Substitutions in an antibody Fv modelled against a DUF433 domain-containing protein

Target, a bacterial DUF433 domain-containing protein or one domain of it: MQFARITTNPQKMGGVPCIRSLRIPVTTVFGMFADGMRDQEILQALPDLEAEDIQEVLQYVATTLRVNSEAQGLKEVVQQTVKETMNNVLKKEKITFLNL

Starting Fv: VH: EVQLVQSGAEVKKPGDSLKISCKGSGYTFTKYYIGWVRQKPGKGLEWMGIIFPGTNHIRYSPSSLGQVSISVDKSISTAYLQWSSLKASDTAMYYCARLPQPGGSPKNPENQEYWGQGTLVTVSS VL: QSVLTQPPSVSAAPGQKVTISCSGSNSNIGGGDVSWYQQLPETAPKLLIYEDDKRLSGIPDRFSGSKSGTSATLGITGLQTGDEADYYCGTFEHFNLEIVFGTGTKVTVL

This is the structural model for those sequences.
């Protein structure tokens, strides 16, 4: 999924996802939702945002959570397959997939 | 010009209540967050929390949550820090600060950080 | 909780350079903007540097900021007696909406 309003730049705040060219991280906006702020109140507090930014933040967070859940399931399958293969070869070597 | 003027020094006893103030002028009070910072004697700066006067959105630091109340009166452009029961460990200098709007241009003087002069609170038995 | 660690003090003769380190983590310096504050005796803190390396209007160019990974540095060249103060780094923690301040560094001009 493509998020035209979400940017990542390693030279900007260590590469945290931000909204457009603003120095407003996605997590700032999501944290305001978690505090119970409505989108109209978020726009008052962060007047450089647009309503479409807020909508895309929600889609971005939902997509990120889904992708992380799928990656965790794949990690479990890979670990089980490696374990079964090592048992068949009679040598016990463990391969850790820590590519985070 | 943007100014934050805080209430005067306070000498109190443990168990006393207290409400100190921070009056903003020279800008639209409801458009900017107000933060509170304390500095205990001989120690560094410690964040206490923020409030957005336009919506009353409040966030406390973990050490301040449940220990102090942050509020505003929009009609007089004033932010408050309030204790129901002071402790000796509340002895500190308390600063308010008006924070810039996130994502605004820092070249604009209106979107810069401004600090009050501080309120010294002394709590002793 | 998060702590930004600074040396307790630094000193140098007039005209020399001092540097002040600020050590943090990915959750503060690494993922946020670093600010630097000067606090003269008995006064409110004054912002010098914002967004890691940008000077506020009116701040002399002998003050400079930089960031690398989870560490930040304030440099003061051409040290003057008026630079004797406490200096703090700070970062905004975006999830908690709070500023995390450094432990502070006293600059002494010899």
């Amino acid at each position: 999924m493509q998020f035209a309003r979400i940017t990542t730049n390693p030279q900007k705040m260590g590469g945290v996802p931000c909204i457009r060219s603003l120095r407003i991280p996605v997590t700032t906006v999501f944290g305001m939702f978690a505090d119970g702020m409505r989108d109209q109140e978020i726009l008052q507090a962060l007047p450089d945002l647009e309503a479409e930014d807020i909508q895309e933040v929600l889609q971005y967070v939902a997509t990120t959570l889904r992708v992380n859940s799928e990656a965790q399931g794949l990690k479990e399958v890979v670990q089980q397959t490696v374990k079964e293969t090592m048992n068949n070869v009679l040598k016990k070597e463990k391969i850790t997939f820590l590519n985070l | 010009e943007v100014q934050l003027v805080q209430s005067g020094a306070e000498v109190k006893k443990p168990g006393d209540s207290l409400k100190i103030s921070c009056k903003g002028s020279g800008y639209t009070f409801t458009k900017y967050y107000i933060g509170w910072v304390r500095q205990k004697p001989g120690k560094g700066l410690e964040w206490m929390g923020i409030i957005f006067p336009g919506t009353n959105h409040i966030r406390y630091s973990p050490s301040s949550l449940g220990q102090v109340s942050i509020s505003v009166d929009k009609s007089i452009s004033t932010a408050y820090l309030q204790w129901s029961s002071l402790k000796a460990s509340d002895t500190a200098m308390y600063y308010c600060a008006r924070l810039p709007q996130p994502g605004g241009s820092p070249k604009n003087p209106e979107n810069q950080e401004y600090w009050g002069q501080g309120t010294l609170v002394t709590v002793s038995s | 909780q998060s702590v930004l660690t600074q040396p307790p003090s630094v000193s140098a003769a007039p005209g020399q350079k001092v540097t002040i380190s600020c050590s943090g983590s990915n959750s503060n310096i690494g993922g946020g903007d670093v600010s630097w504050y000067q606090q003269l005796p008995e006064t409110a803190p004054k912002l010098l540097i914002y967004e890691d390396d940008k000077r506020l209007s009116g701040i002399p160019d002998r003050f400079s900021g930089s960031k690398s990974g989870t560490s930040a540095t304030l440099g003061i060249t051409g040290l003057q007696t008026g630079d004797e103060a406490d200096y703090y780094c700070g970062t905004f923690e975006h999830f908690n909406l709070e500023i995390v301040f450094g432990t502070g560094t006293k600059v002494t001009v010899l």

The site comprised helical target residues in the stretches T27–D35 and E41–A45, together with loop residues including M13, R23, P25, M37 and L46–D48. In the starting design, the heavy chain's CDR-H2 met target D35, M37, E41, Q44 and A45, while CDR-H3 lay along target L46–D48. The light chain faced target M13, R23, P25 and T28. Residues are numbered sequentially along each chain, not by an antibody numbering scheme.

All structures and binding outcomes here were predicted in silico, and none was measured. Each variant was made from the running best, initially the starting design, and compared with it.

Variant 1. Heavy T55W replaced a small CDR-H2 threonine that rested against target E41 and Q44. The modelled interface deteriorated, and the starting design remained the running best. The tryptophan kept E41 and reached target M37, but no longer met Q44. A large ring probably fitted less well than threonine beside these polar helical residues, despite the added hydrophobic contact.

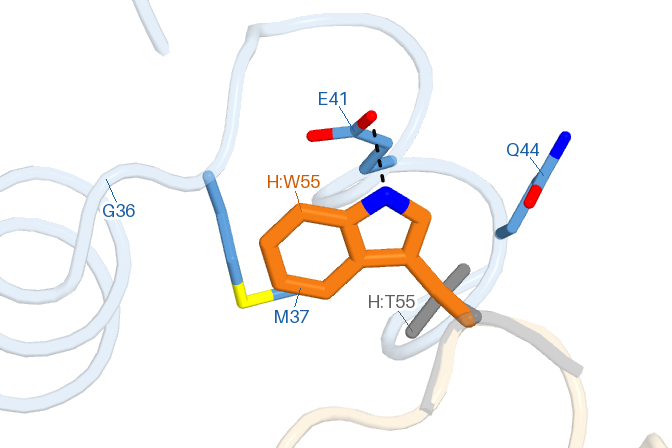
Heavy T55W near target M37, E41 and Q44, with the old binder laid onto the new pose; in the close-ups the old side chain is gray, the new one orange and target residues blue. Each close-up shows one of several predicted models, with close polar atoms joined by dashes; a bond that most other predictions lack is treated as absent in the text.

Variant 2. Light G30R put a long, positive side chain in CDR-L1, where glycine had only grazed target M13 and G14. Predicted binding was essentially unchanged, and the substitution was not kept. The arginine formed a backbone-to-backbone hydrogen bond with target G14. Such a bond makes no use of the side chain, which may be why the added charge brought nothing.

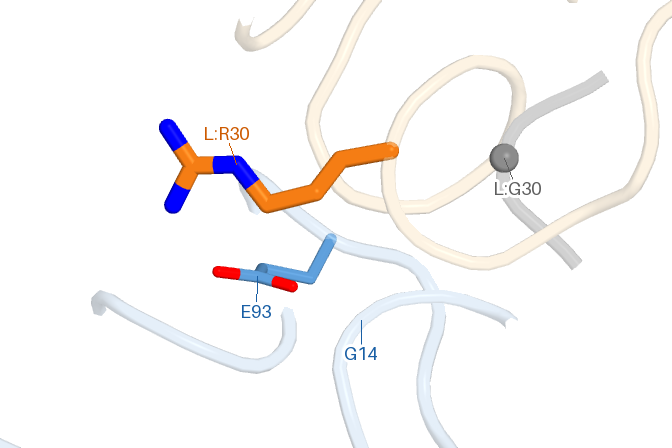
Light G30R, with target G14 and E93.

Variant 3. Heavy R59Q was combined with light G30T. The CDR-H2 arginine had formed a salt bridge with target D35, and the glycine had lain at the fringe of target M13 and G14. By the model, this variant was far less likely to bind, and it was dropped. It could not be placed reliably on the target, so there were no new contacts to read. Neutral glutamine cannot form a salt bridge, which made position 59 a natural suspect, but the threonine could also have contributed.

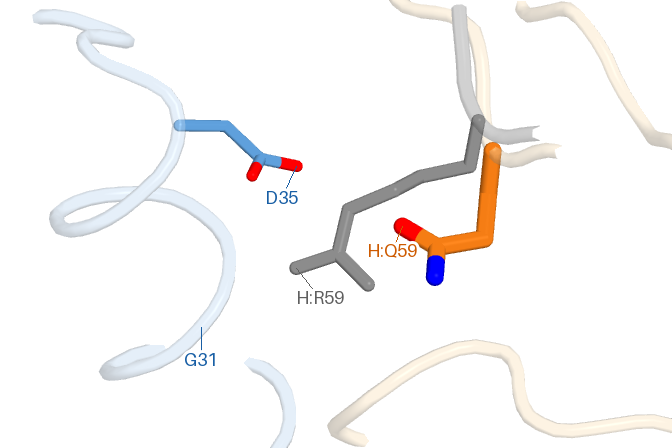
Heavy R59Q near target G31 and D35, with the variant laid onto the earlier design's pose.

Variant 4. Heavy H57D came with light G31A. The CDR-H2 histidine had hydrogen-bonded to target D35 and lain against both D35 and M37, while the CDR-L1 glycine had brushed target M13 and V16. The pair was predicted to be severely damaging and was discarded. No dependable binding geometry emerged. An aspartate facing target D35 would replace a hydrogen bond with repulsion between like charges, although the effect of the alanine was not separated from this.

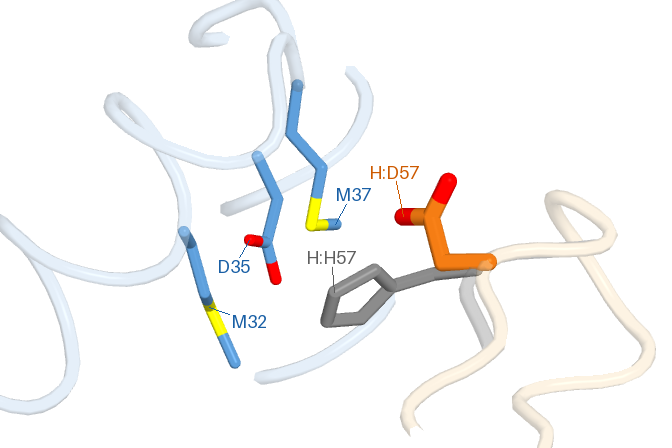
Heavy H57D near target M32, D35 and M37, with the variant laid onto the earlier design's pose.

Variant 5. Light D33L exchanged a CDR-L1 aspartate, which touched target M13 and formed a salt bridge with target R23, for a hydrophobic residue of similar size. The modelled interface deteriorated sharply, leaving the running best as it was. The Fv no longer had a well-defined position on the target. As this was the only substitution, it pointed to the value of the aspartate, most likely as a charge partner for R23.

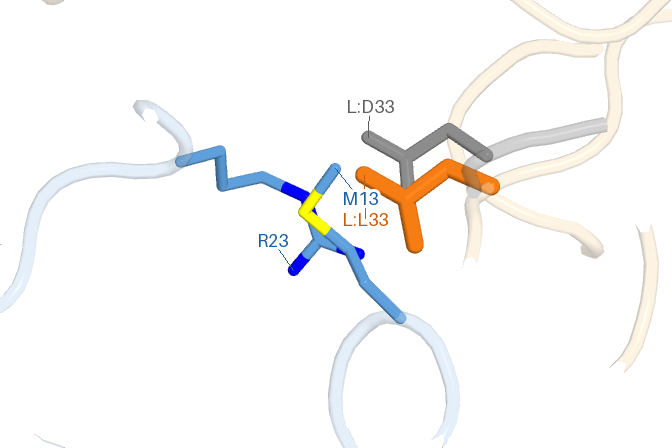
Light D33L near target M13 and R23, with the variant laid onto the earlier design's pose.

Variant 6. Heavy R59Y and light H94L were made together. The arginine had paired with target D35, and the CDR-L3 histidine had sat against target M13 and P25 while hydrogen-bonding to target T28. The model rated this variant much less likely to bind, and neither substitution was kept. Its placement was too uncertain to assign contacts. Tyrosine lacks the positive charge and leucine has no side-chain hydrogen bonding, so either loss, or both, could have been responsible.

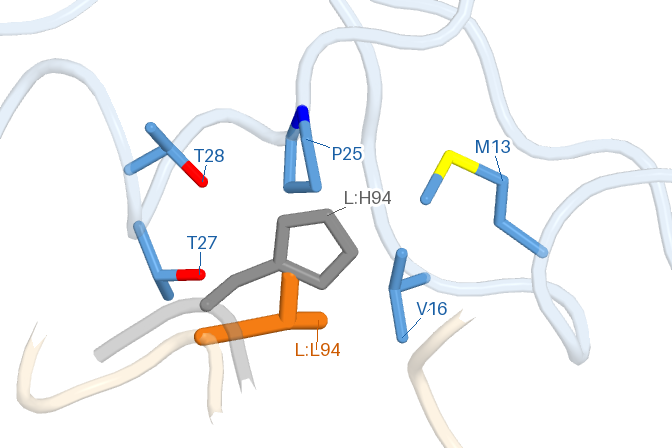
Light H94L, with target M13, V16, P25, T27 and T28.

Variant 7. Heavy P102I replaced a CDR-H3 proline that lay against target L46. This was predicted to be advantageous, and the variant became the running best. The isoleucine met the same leucine, so no new partner explained the gain. A branched hydrocarbon side chain may have fitted this hydrophobic surface more closely, or removing the proline may have let the loop settle differently.

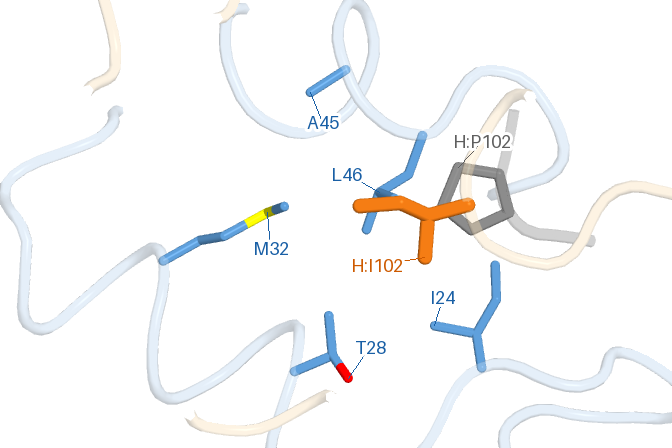
Heavy P102I, with target I24, T28, M32, A45 and L46.

Variant 8. Heavy T55Y changed the CDR-H2 threonine, which in the running best contacted target E41. The variant was less likely to bind, by the model, and was set aside. Like the earlier tryptophan, the tyrosine touched target M37 and E41. The similar results from both rings suggested that this position suited a compact side chain, and that reaching M37 from here did not repay the bulk.

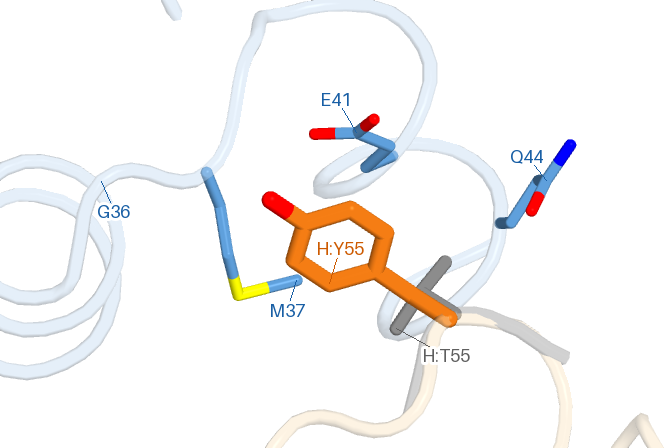
Heavy T55Y, with target G36, M37, E41 and Q44.

Variant 9. Light G32D added an acid in CDR-L1, at a glycine that had only slight contact with target M13. The modelled interface worsened, so the glycine stayed. The aspartate also did no more than skim M13. Elsewhere, light H94 traded its hydrogen bond to target T28 for one involving the backbone, and light F95 came against target T27. The acid found no charge partner and may have disturbed a loop shape that glycine allowed.

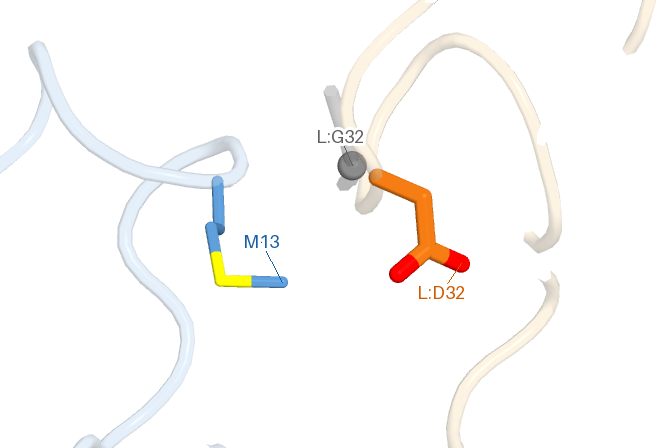
Light G32D, with target M13.

Variant 10. Light D33G removed the side chain that formed a salt bridge with target R23. The substitution was predicted to be damaging and was not carried forward. Glycine hardly reached R23, light E51 no longer lay against that arginine, and the light H94 bond to target T28 again gave way to a backbone one. Since glycine could hardly crowd the site, the missing acid seemed a better explanation than a clash.

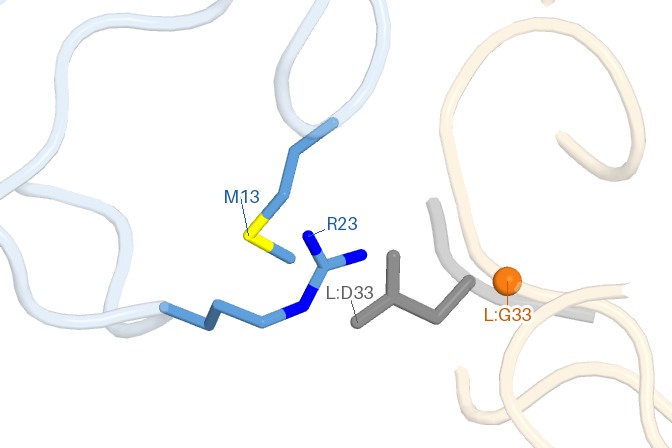
Light D33G, with target M13 and R23.

Variant 11. Heavy R59K swapped one positive residue for another, where arginine had both rested against target D35 and formed a salt bridge with it. The modelled interface improved, and this became the running best, now carrying heavy P102I and R59K. Lysine preserved both interactions. Heavy I102 and light H94 settled against target T28, and light F95 against target F30, while light H94 left target M13. The slimmer end of lysine may have kept the charge pairing while letting nearby loops sit closer to the helix.

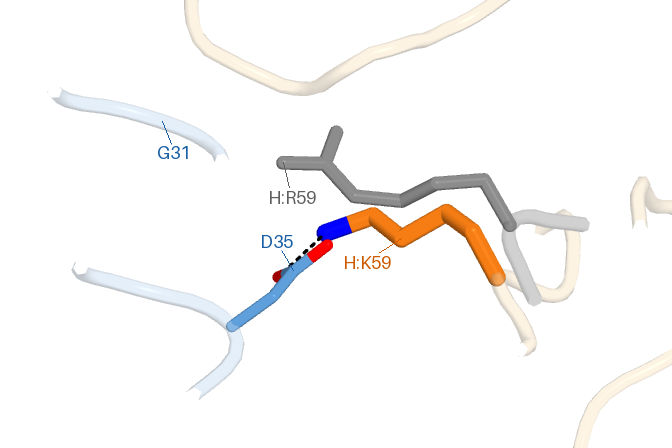
Heavy R59K, with target G31 and D35.

Variant 12. Heavy Y33F was paired with light E51K. The CDR-H1 tyrosine had made only glancing contact with target M32, M37 and A45, whereas the CDR-L2 glutamate had lain against target R23 in a salt bridge. Predicted binding fell steeply, and both substitutions were dropped. Phenylalanine rested on A45, but the lysine held no stable contact with the target. Also lost were the light D33 contact with target M13, the light H94 hydrogen bond to target T28 and the light F95 contact with target F30. Reversing the charge beside R23 was the likelier cause, though neither substitution was tested alone.

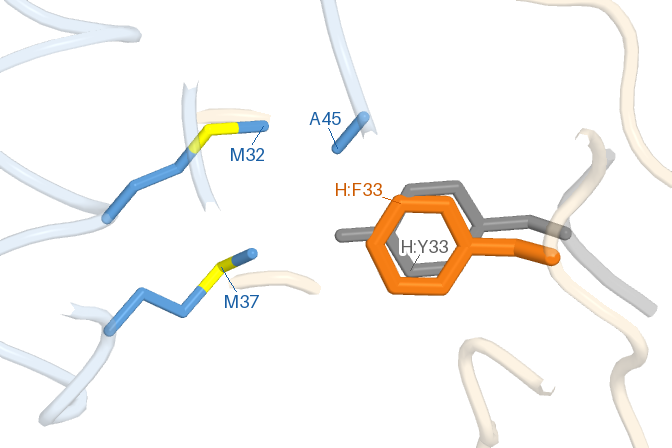
Heavy Y33F, with target M32, M37 and A45.

Variant 13. Heavy K59P placed proline where lysine had contacted and charge-paired with target D35. By the model the variant was less likely to bind, and lysine was retained. Proline made only marginal contact with D35, and the salt bridge was gone. This fitted a preference for a positive residue at heavy 59, although proline might also have strained the backbone. The decline was smaller than in variants 3 and 6, so loss of this charge may not have been their whole explanation.

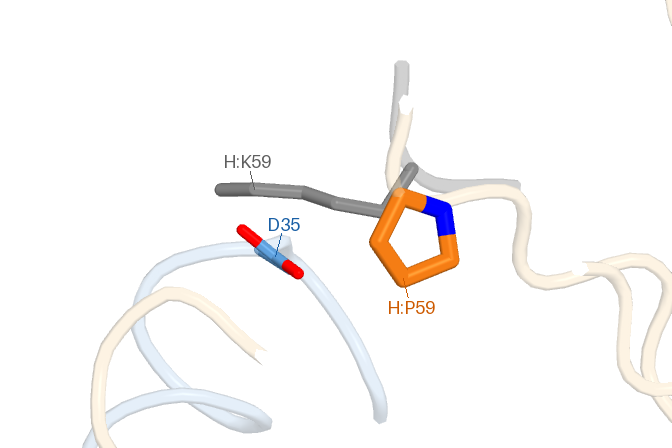
Heavy K59P, with target D35.

Variant 14. Heavy Y33W and heavy G104R were introduced together. The tyrosine had loosely bordered target M32, M37 and A45, and the CDR-H3 glycine by now had no persistent target contact. The combination was predicted to be advantageous and became the running best. Tryptophan lay against M37 and A45, and arginine formed a salt bridge with target D48. Light L97 gained contact with target G31 and D35, while heavy K59 kept its salt bridge but lay less closely against D35. Better coverage of a hydrophobic patch and a new charge pair were both plausible benefits, and their shares could not be separated.

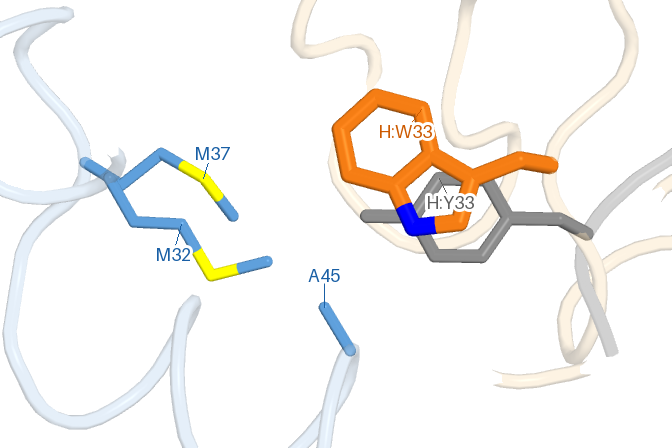
Heavy Y33W, with target M32, M37 and A45.

Variant 15. Light D33M put a flexible, uncharged side chain in place of the aspartate that touched target M13 and paired with target R23. The modelled interface deteriorated, and the running best stood. Methionine kept M13 but lost the salt bridge. Light F95 gained target T27, but heavy W33 lost target A45, heavy I102 lost target T28, and light E51 no longer rested against R23. Leucine, glycine and methionine had all fallen short here, which implicated the negative charge they lacked.

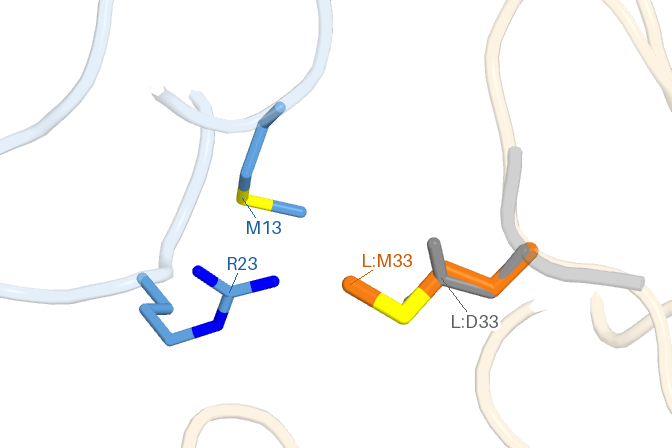
Light D33M near target M13 and R23, with the old binder laid onto the new pose.

Variant 16. Heavy I102D accompanied light L97A. The isoleucine had contacted target T28 and L46, and the CDR-L3 leucine had covered target G31, M32 and D35. The model judged the pair damaging, and it was not kept. Aspartate retained only L46, and alanine made no lasting contact. Light E93 moved against target M13 and light F95 against target T28 and M32, but heavy W33 lost target A45, and light H94 lost target P25 and its hydrogen bond to T28. Both substitutions removed hydrophobic surface, a likely cost that could not be assigned to either alone.

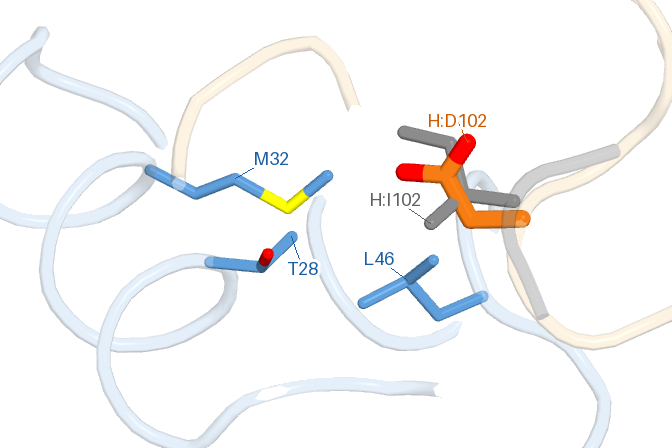
Heavy I102D, with target T28, M32 and L46.

Variant 17. Light F95Q replaced a CDR-L3 phenylalanine that lay against target F30 and G31 with a polar side chain. The substitution was predicted to be tolerated, with no clear gain, so the running best was unchanged. Glutamine only brushed target T27 and G31, and light H94 regained target M13. The ring's contacts apparently contributed little, or the histidine's contact made up for them.

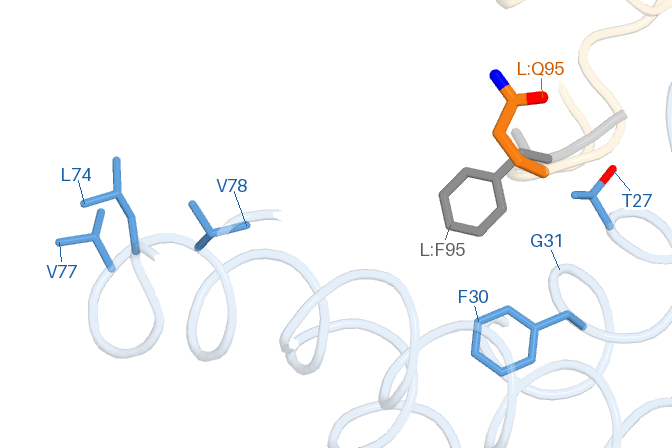
Light F95Q, with target T27, F30, G31, L74, V77 and V78.

Variant 18. Light F95Y added a hydroxyl to the same ring that met target F30 and G31. The variant was about as likely to bind as the running best, by the model, and phenylalanine was kept. Tyrosine made only faint contact with target T27 and G31. Together with the glutamine result, this suggested a permissive position.

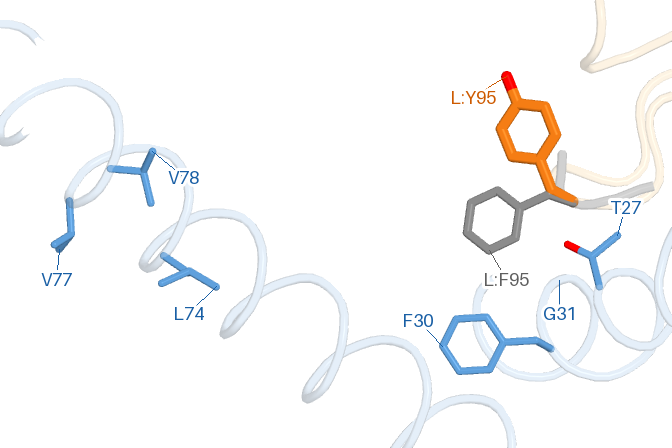
Light F95Y, with target T27, F30, G31, L74, V77 and V78.

The best design overall was variant 14: VH: EVQLVQSGAEVKKPGDSLKISCKGSGYTFTKYWIGWVRQKPGKGLEWMGIIFPGTNHIKYSPSSLGQVSISVDKSISTAYLQWSSLKASDTAMYYCARLPQIGRSPKNPENQEYWGQGTLVTVSS VL: QSVLTQPPSVSAAPGQKVTISCSGSNSNIGGGDVSWYQQLPETAPKLLIYEDDKRLSGIPDRFSGSKSGTSATLGITGLQTGDEADYYCGTFEHFNLEIVFGTGTKVTVL

It carried heavy Y33W, R59K, P102I and G104R, with the light chain unchanged. Its interface was modelled with confidence, and it was predicted to be far more likely to bind than the starting design.

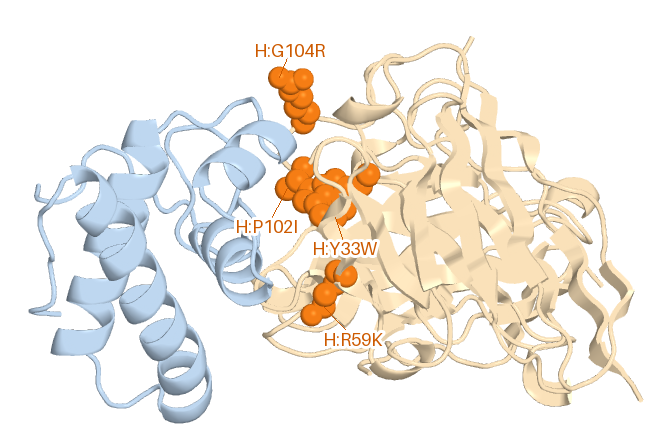
The whole final complex, with the target pale blue, the binder pale orange and the side chains that differ from the start as orange spheres.

The predictions favored a binder that matched this target's charges. Target R23 was best met by acids at light 33 and 51, with the firmest evidence for D33. Target D35 favored a positive residue at heavy 59, lysine over arginine, with heavy H57 hydrogen-bonding alongside. Target D48 paired with arginine at heavy 104, a substitution tested only together with heavy Y33W.

Between these charges, the favored design offered hydrophobic side chains: isoleucine at heavy 102 for target T28 and L46, tryptophan at heavy 33 for target M37 and A45, heavy F52 for target Q44 and A45, and light L97 for target G31, M32 and D35. Light H94 supplied a hydrogen bond to target T28. Of these, only the isoleucine's benefit was isolated. Light 30 tolerated arginine, and light 95 tolerated glutamine or tyrosine, without predicted gain.

The predictions argued against large aromatics at heavy 55, aspartate in place of glycine at light 32, uncharged residues at light 33 and proline at heavy 59. Less directly, from paired substitutions, they also disfavored placing like charges opposite target R23 or D35, and stripping hydrophobic surface from heavy 102 and light 97.